Side-chain replacements in a minibinder against an Acaryochloris Crp/Fnr regulator

The target was a transcriptional regulator of the Crp/Fnr family from Acaryochloris.

Target sequence: MSQTQISPALSSFHWSQLLEEVYQGRQTYDYKRGFNIVLHSYDIWIVCRGIVQLHTSDGEGNEAILGLACPEMPFGLPLTQVYPYTATALTDVVLMRISQQELEQSPILAQGIQVQLNRRLQQTEALLALNLHRRVSERFQELLLLLAREIGEQVPNGCRIGARLTHQQIAGLIGATRVTATRILGELRKEGWLSIDKTRHIILHGSSIVDFQ

Starting minibinder sequence: MLKFNYDKDDDEQVEKFKSILRENPKEDWDEFMGNLENQILAAARSTGDPEKRRQAYRLLRRVKEAFYELEQ

Co-folded model of the target and the binder:
Amino acid sequence: MSQTQISPALSSFHWSQLLEEVYQGRQTYDYKRGFNIVLHSYDIWIVCRGIVQLHTSDGEGNEAILGLACPEMPFGLPLTQVYPYTATALTDVVLMRISQQELEQSPILAQGIQVQLNRRLQQTEALLALNLHRRVSERFQELLLLLAREIGEQVPNGCRIGARLTHQQIAGLIGATRVTATRILGELRKEGWLSIDKTRHIILHGSSIVDFQ
Amino acid sequence: MLKFNYDKDDDEQVEKFKSILRENPKEDWDEFMGNLENQILAAARSTGDPEKRRQAYRLLRRVKEAFYELEQ
Repeated sequence: MSQTQISPALSSFHWSQLLEEVYQGRQTYDYKRGFNIVLHSYDIWIVCRGIVQLHTSDGEGNEAILGLACPEMPFGLPLTQVYPYTATALTDVVLMRISQQELEQSPILAQGIQVQLNRRLQQTEALLALNLHRRVSERFQELLLLLAREIGEQVPNGCRIGARLTHQQIAGLIGATRVTATRILGELRKEGWLSIDKTRHIILHGSSIVDFQ
Repeated sequence: MLKFNYDKDDDEQVEKFKSILRENPKEDWDEFMGNLENQILAAARSTGDPEKRRQAYRLLRRVKEAFYELEQ
């Protein structure tokens, strides 16, 4: 008996409809690609469109990427204990803002956000588990497969990843240097495992996607 | 408005930022915080000097902390 099969499918369908209803008449906030999104102590952001990078830094200047908030996903200070916590628009984004008080007063919103938090948890665990692969090239490939699942778009020659990650950002996610990430990207491209389109988005070719199965 | 500067004392920059927030309605606070955060992160990512990068990230932590404290 599989409980996960019923929950994710049903909640995803209803959440999309709820988001459309919630968006009617609600203020949205636009951020251009590259801009930081201001976070608030008692409010949650929900991504309506676009992709947000979540990250932290220490007092020594080291940055770590914590994950991506994709469409429908919540993010914000009430959902983390990591400090400092910074959100940056990886694409142009449209967000809406929900207070914790509003969530406490709406079981339907709370249920929808809980489903999307499961998506965030699954992504976070998958990103953490990447580091179990001893070879950096395997971590790179697994990262791209995860991104294709999260933000992929079907195109004629495969699956297009819907955000442009820099080589430094990829390196941070897989625990490697930028130079190493650049080299591995070149190798995967030469092998035909991926290509890069004219807008500099990565496309995973069909044979790469079959390996998901 | 407040411009991030490596040469200024961190405590001074934090107190100036707090002053700007207190002098303006909360509707404007996101613009001030976002502008300052963008400046600090851009500076941190563009410098080759590790000590300047460390200063920028420490200051970022402090200005965000101040923002959250005043917001409450």

Every effect reported here rests on a model's assessment of a predicted interface, so structures and outcomes alike were computed, not measured.

Candidate 1, G34->M + R61->W + Y68->W, underperformed the starting design in silico by a wide margin. Originally, binder G34 in helix 2 had grazed target V38, while in helix 3 R61 had rested on target Y83 and Y68 on target L77 and Y83. The variant could not be placed reliably on the target. Added bulk may have crowded the interface, but no single replacement could be blamed.

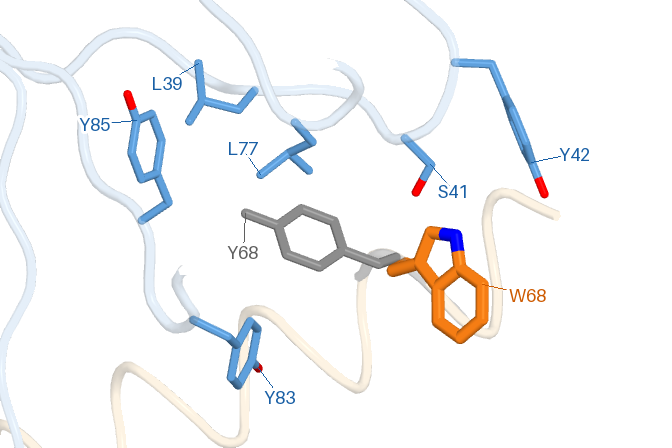
Y68->W laid onto the earlier pose near target Y42, L77 and Y83, with the old side chain gray, the new one orange and target residues blue. Here and below, any dashes link polar atoms that lie close in one sampled model; the discussion ignores those that don't recur across predictions.

Candidate 2, M33->L, was predicted to bind far worse. Binder M33 in helix 2 had lain against target V38, and with leucine no dependable complex emerged. Both residues are hydrophobic, so the longer, unbranched methionine may simply have fitted the valine more easily.

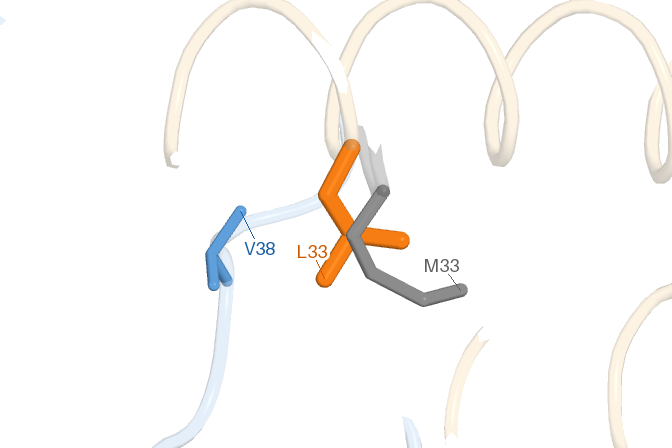
M33->L beside target V38.

Candidate 3, E65->I, was a much poorer predicted binder. Binder E65 in helix 3 had only brushed target Y83, yet the replacement left the binding mode uncertain. So faint a contact did not explain so large a loss.

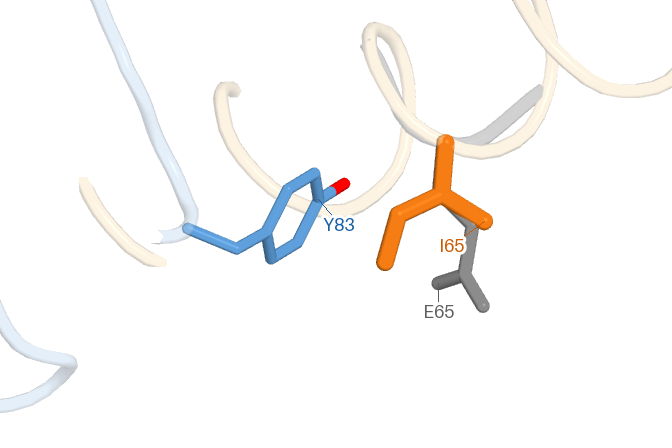
E65->I overlaid on the earlier pose, with target Y83.

Candidate 4, L41->K + R61->M + E71->M, was expected to be a far weaker binder. Binder L41 had sat at the fringe of target N36, E63 and T86, R61 had met target Y83, and E71 had hydrogen-bonded to target H40 and the backbone of S41. No trustworthy arrangement was found for the variant. Methionine cannot reproduce glutamate's hydrogen bonds, a plausible cost, though the replacements were not separated.

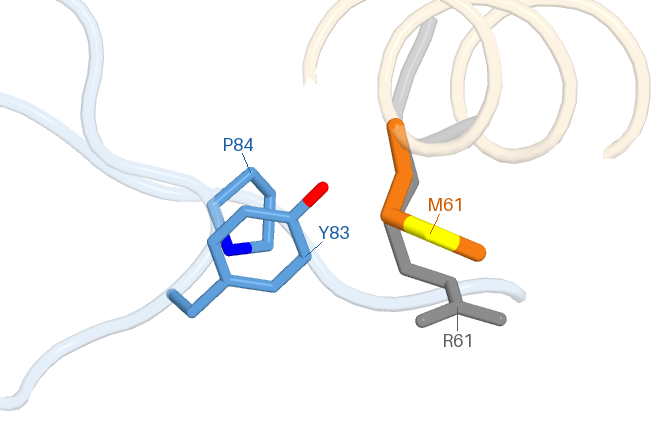
R61->M superimposed on the earlier pose, near target Y83 and P84.

Candidate 5, R54->K, outperformed the starting design in silico and became the working design. At this helix 3 position, lysine lay against target E60 and formed a salt bridge with it, just as arginine had. The positive charge still suited its acidic partner, but the unchanged contacts did not reveal why lysine was preferred.

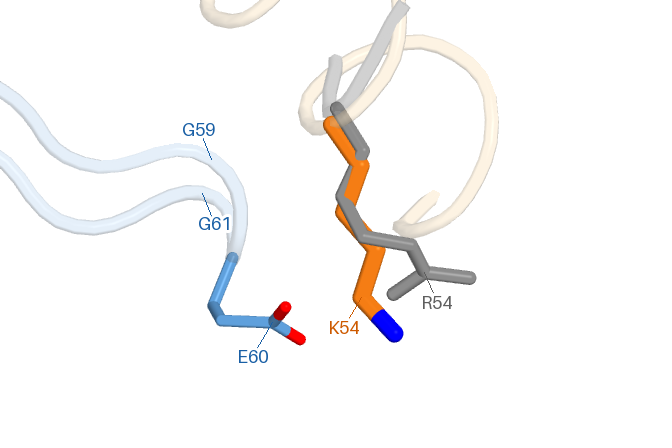
R54->K with target G59, E60 and G61.

Candidate 6, R58->L, was predicted to bind much worse than the working design. Binder R58 in helix 3 had leaned on target G59 and hydrogen-bonded to its backbone, whereas leucine made no lasting contact. Farther along the helix, binder K64 lost its packing against target P84, and the backbone of binder E65 lost its hydrogen bond to target Y83. Arginine's long, hydrogen-donating side chain probably helped hold the helix in position.

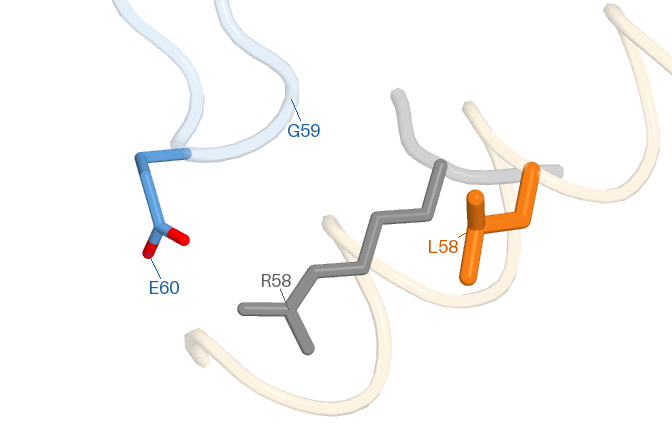
R58->L next to target G59 and E60.

Candidate 7, Y57->F, was a better predicted binder and joined K54 in the working design. Binder Y57 in helix 3 had covered target S57 and G61 and hydrogen-bonded to target E63. Phenylalanine gave up that bond, kept the packing and settled against E63 as well. The ring thus appeared to be the useful part, and the hydroxyl's bond may not have repaid the cost of taking it out of water.

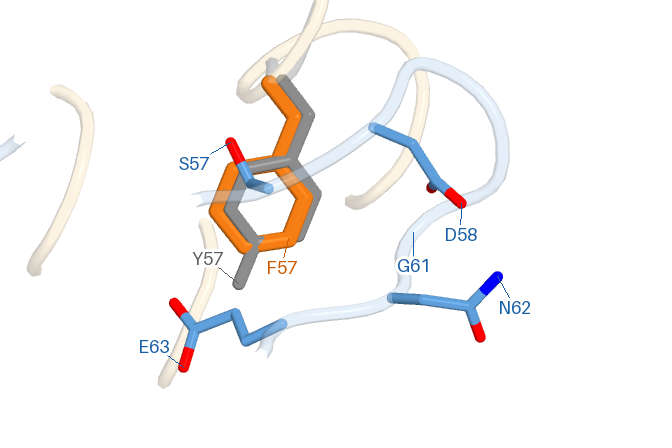
Y57->F among target S57, G61 and E63.

Candidate 8, R61->K, was predicted to bind about equally well, and the working design kept arginine. Either residue lay against target Y83 and hydrogen-bonded to it through the binder's backbone. That bond needs no particular side chain, and lysine presumably offered a similar long, flexible surface to the ring.

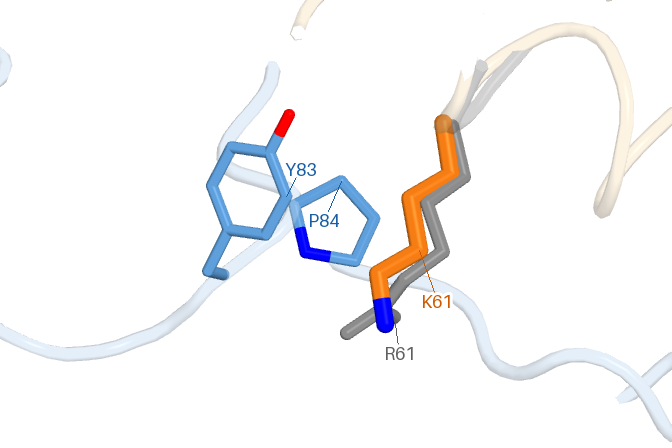
R61->K beside target Y83 and P84.

Candidate 9, Y68->H, heavily underperformed in silico. Binder Y68, near the end of helix 3, had nestled against target L77 and Y83, and the histidine variant had no well-defined placement. A smaller, more polar ring was probably a poor match for this hydrophobic patch.

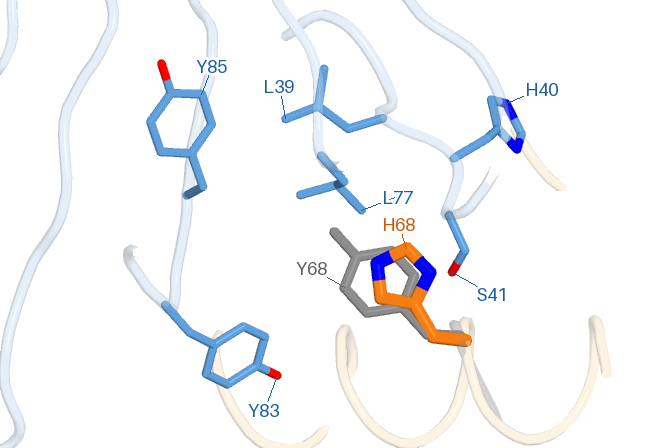
Y68->H laid onto the earlier pose, near target H40, L77, Y83 and Y85.

Candidate 10, R61->W, was expected to be a much weaker binder. The contacts of binder R61 with target Y83 gave way to a complex too uncertain to interpret. Since lysine had been tolerated, the rigid bulk of tryptophan or the loss of positive charge seemed a likely cause. The same replacement might have contributed to the result for candidate 1.

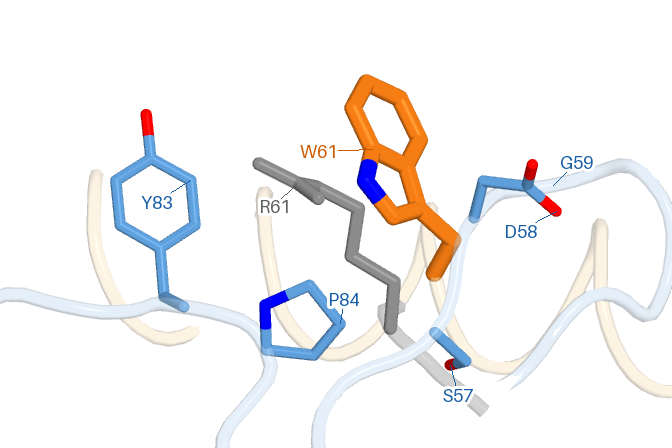
R61->W with target S57, D58, G59, Y83 and P84.

Candidate 11, N38->I + K54->N + Y68->W, was a far poorer predicted binder. Binder N38 in helix 2 had hydrogen-bonded to the side chain and backbone of target N36, K54 had paired with target E60, and Y68 had touched target L77 and Y83. The variant yielded no credible pose. Isoleucine lacks an amide, asparagine lacks a charge and tryptophan needs more room, so any of these changes could have mattered.

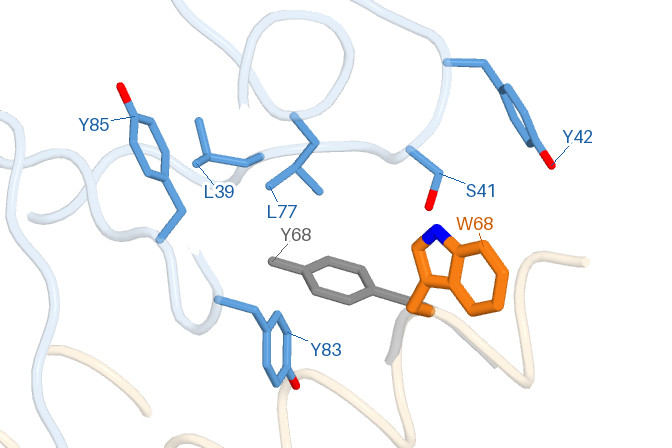
Y68->W overlaid on the earlier pose, with target L39, L77, Y83 and Y85.

Candidate 12, R53->M, was predicted to bind far worse. Binder R53 in helix 3 had rested on target G61 and hydrogen-bonded to its backbone, and after the replacement the binder's position was unresolved. Methionine has much of arginine's length but no side-chain donor, which suggested that this target loop needed a polar partner.

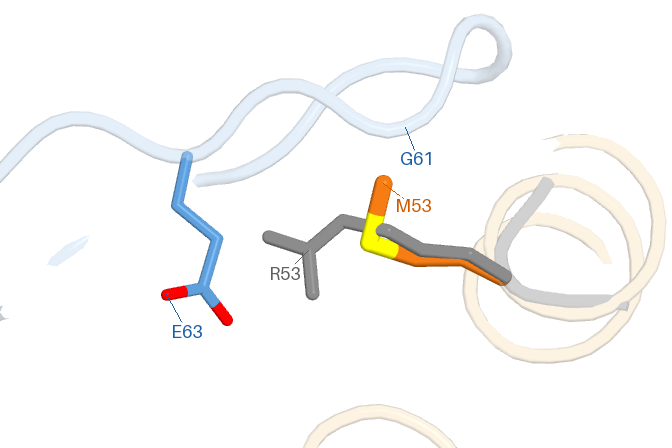
R53->M superimposed on the earlier pose, near target G61 and E63.

Candidate 13, F57->V, greatly underperformed the working design in silico. Where the phenylalanine had spanned target S57, G61 and E63, valine touched only target G59. Neighbouring binder R58 lost its packing and hydrogen bond at target G59 and its salt bridge to target E60, although binder R61 gained contact with target P84. The short, branched valine probably could not fill the ring's space, changing how the helix sat against the loop.

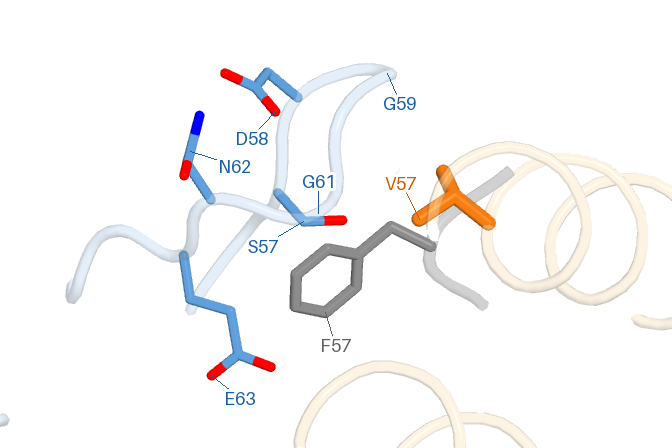
F57->V among target S57, G59, G61 and E63.

Candidate 14, M33->L + L41->I + R61->K, was expected to be a weaker binder. Binder L33 still met target V38, and I41 skimmed target N36, H55 and T86 but no longer E63. Binder K61 stayed against target Y83 without the backbone hydrogen bond. Elsewhere, binder E65 gained packing with target Y83, and binder Y68 a hydrogen bond to the backbone of target L39. The decline could not be assigned to one replacement, though in this setting leucine at 33 was at least compatible with a defined complex.

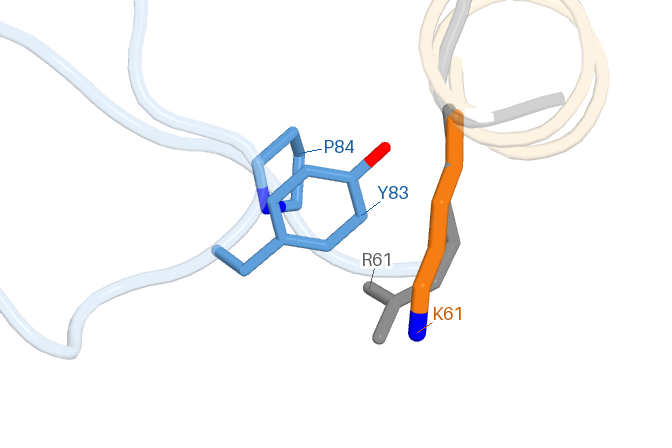
R61->K near target Y83 and P84.

Candidate 15, N38->Q, was a poorer predicted binder. Asparagine had fitted against target N36 and hydrogen-bonded to its side chain and backbone, whereas glutamine lay against target F35 instead. A new hydrogen bond from binder E37 to target T86 evidently did not compensate. The extra methylene probably carried the amide out of register with its partner.

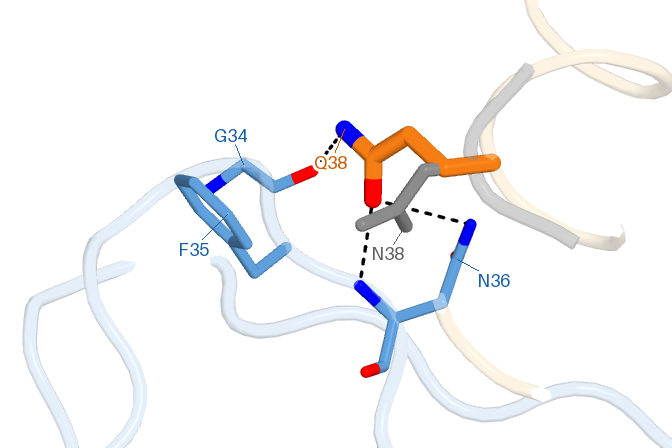
N38->Q beside target G34, F35 and N36.

Candidate 16, D28->E + L41->I + E65->R, outperformed the working design in silico and was carried forward. Binder position 28 in helix 2 had no persistent target contact before or after, and I41 remained lightly in touch with target N36, H55 and T86. Binder R65 kept the backbone hydrogen bond to target Y83 and added packing against it, as suits a long cationic side chain beside an aromatic ring. Binder E37 also gained a hydrogen bond to target T86, and binder R53 a salt bridge to target E63. No replacement was isolated, so the credit belonged to the combination.

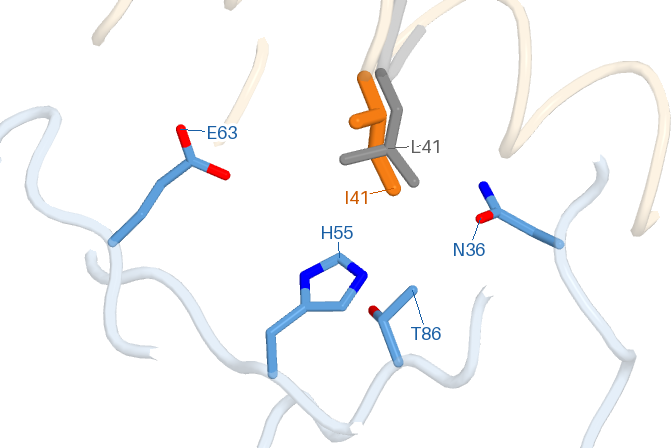
L41->I with target N36, H55, E63 and T86.

Candidate 16 was the best design overall. It carried D28->E + L41->I + R54->K + Y57->F + E65->R, had a confidently modelled interface, and was predicted to bind far better than the starting design.

Final sequence: MLKFNYDKDDDEQVEKFKSILRENPKEEWDEFMGNLENQIIAAARSTGDPEKRKQAFRLLRRVKRAFYELEQ

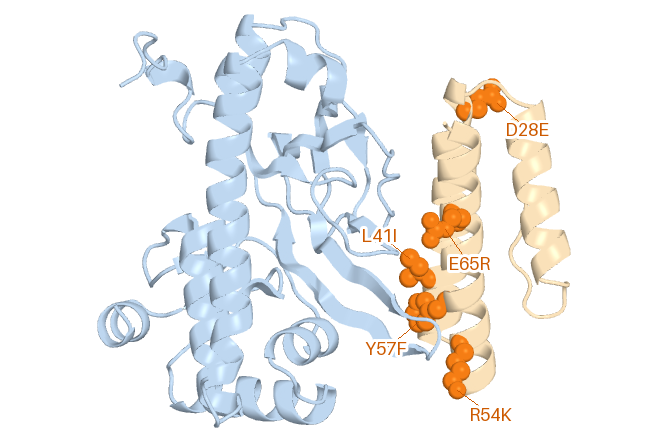
The whole final complex, with the target pale blue, the binder pale orange and the side chains that differ from the start as orange spheres.

Against the target stretch from S57 to E63, the predictions favored an aromatic ring surrounded by positive side chains. Binder F57 supplied the ring, R53 and R58 reached the backbone of the target's glycines, and they joined R45 and K54 in pairing with target E60 and E63. Around target Y83, the predictions favored tyrosine at binder position 68 and a long basic residue at 61, accompanied in the best design by K64 and R65. On helix 2 they favored methionine at 33 against target V38 and asparagine at 38 against target N36. Binder D30, F67 and E71 bordered target H40, but none was tested alone.

The predictions argued against hydrophobic replacements for binder R53 or R58, a small branched residue at 57, tryptophan at 61, isoleucine at 65 and histidine at 68. Even the conservative M33->L and N38->Q were disfavored, suggesting that this target selects for side-chain length and shape as well as chemical class.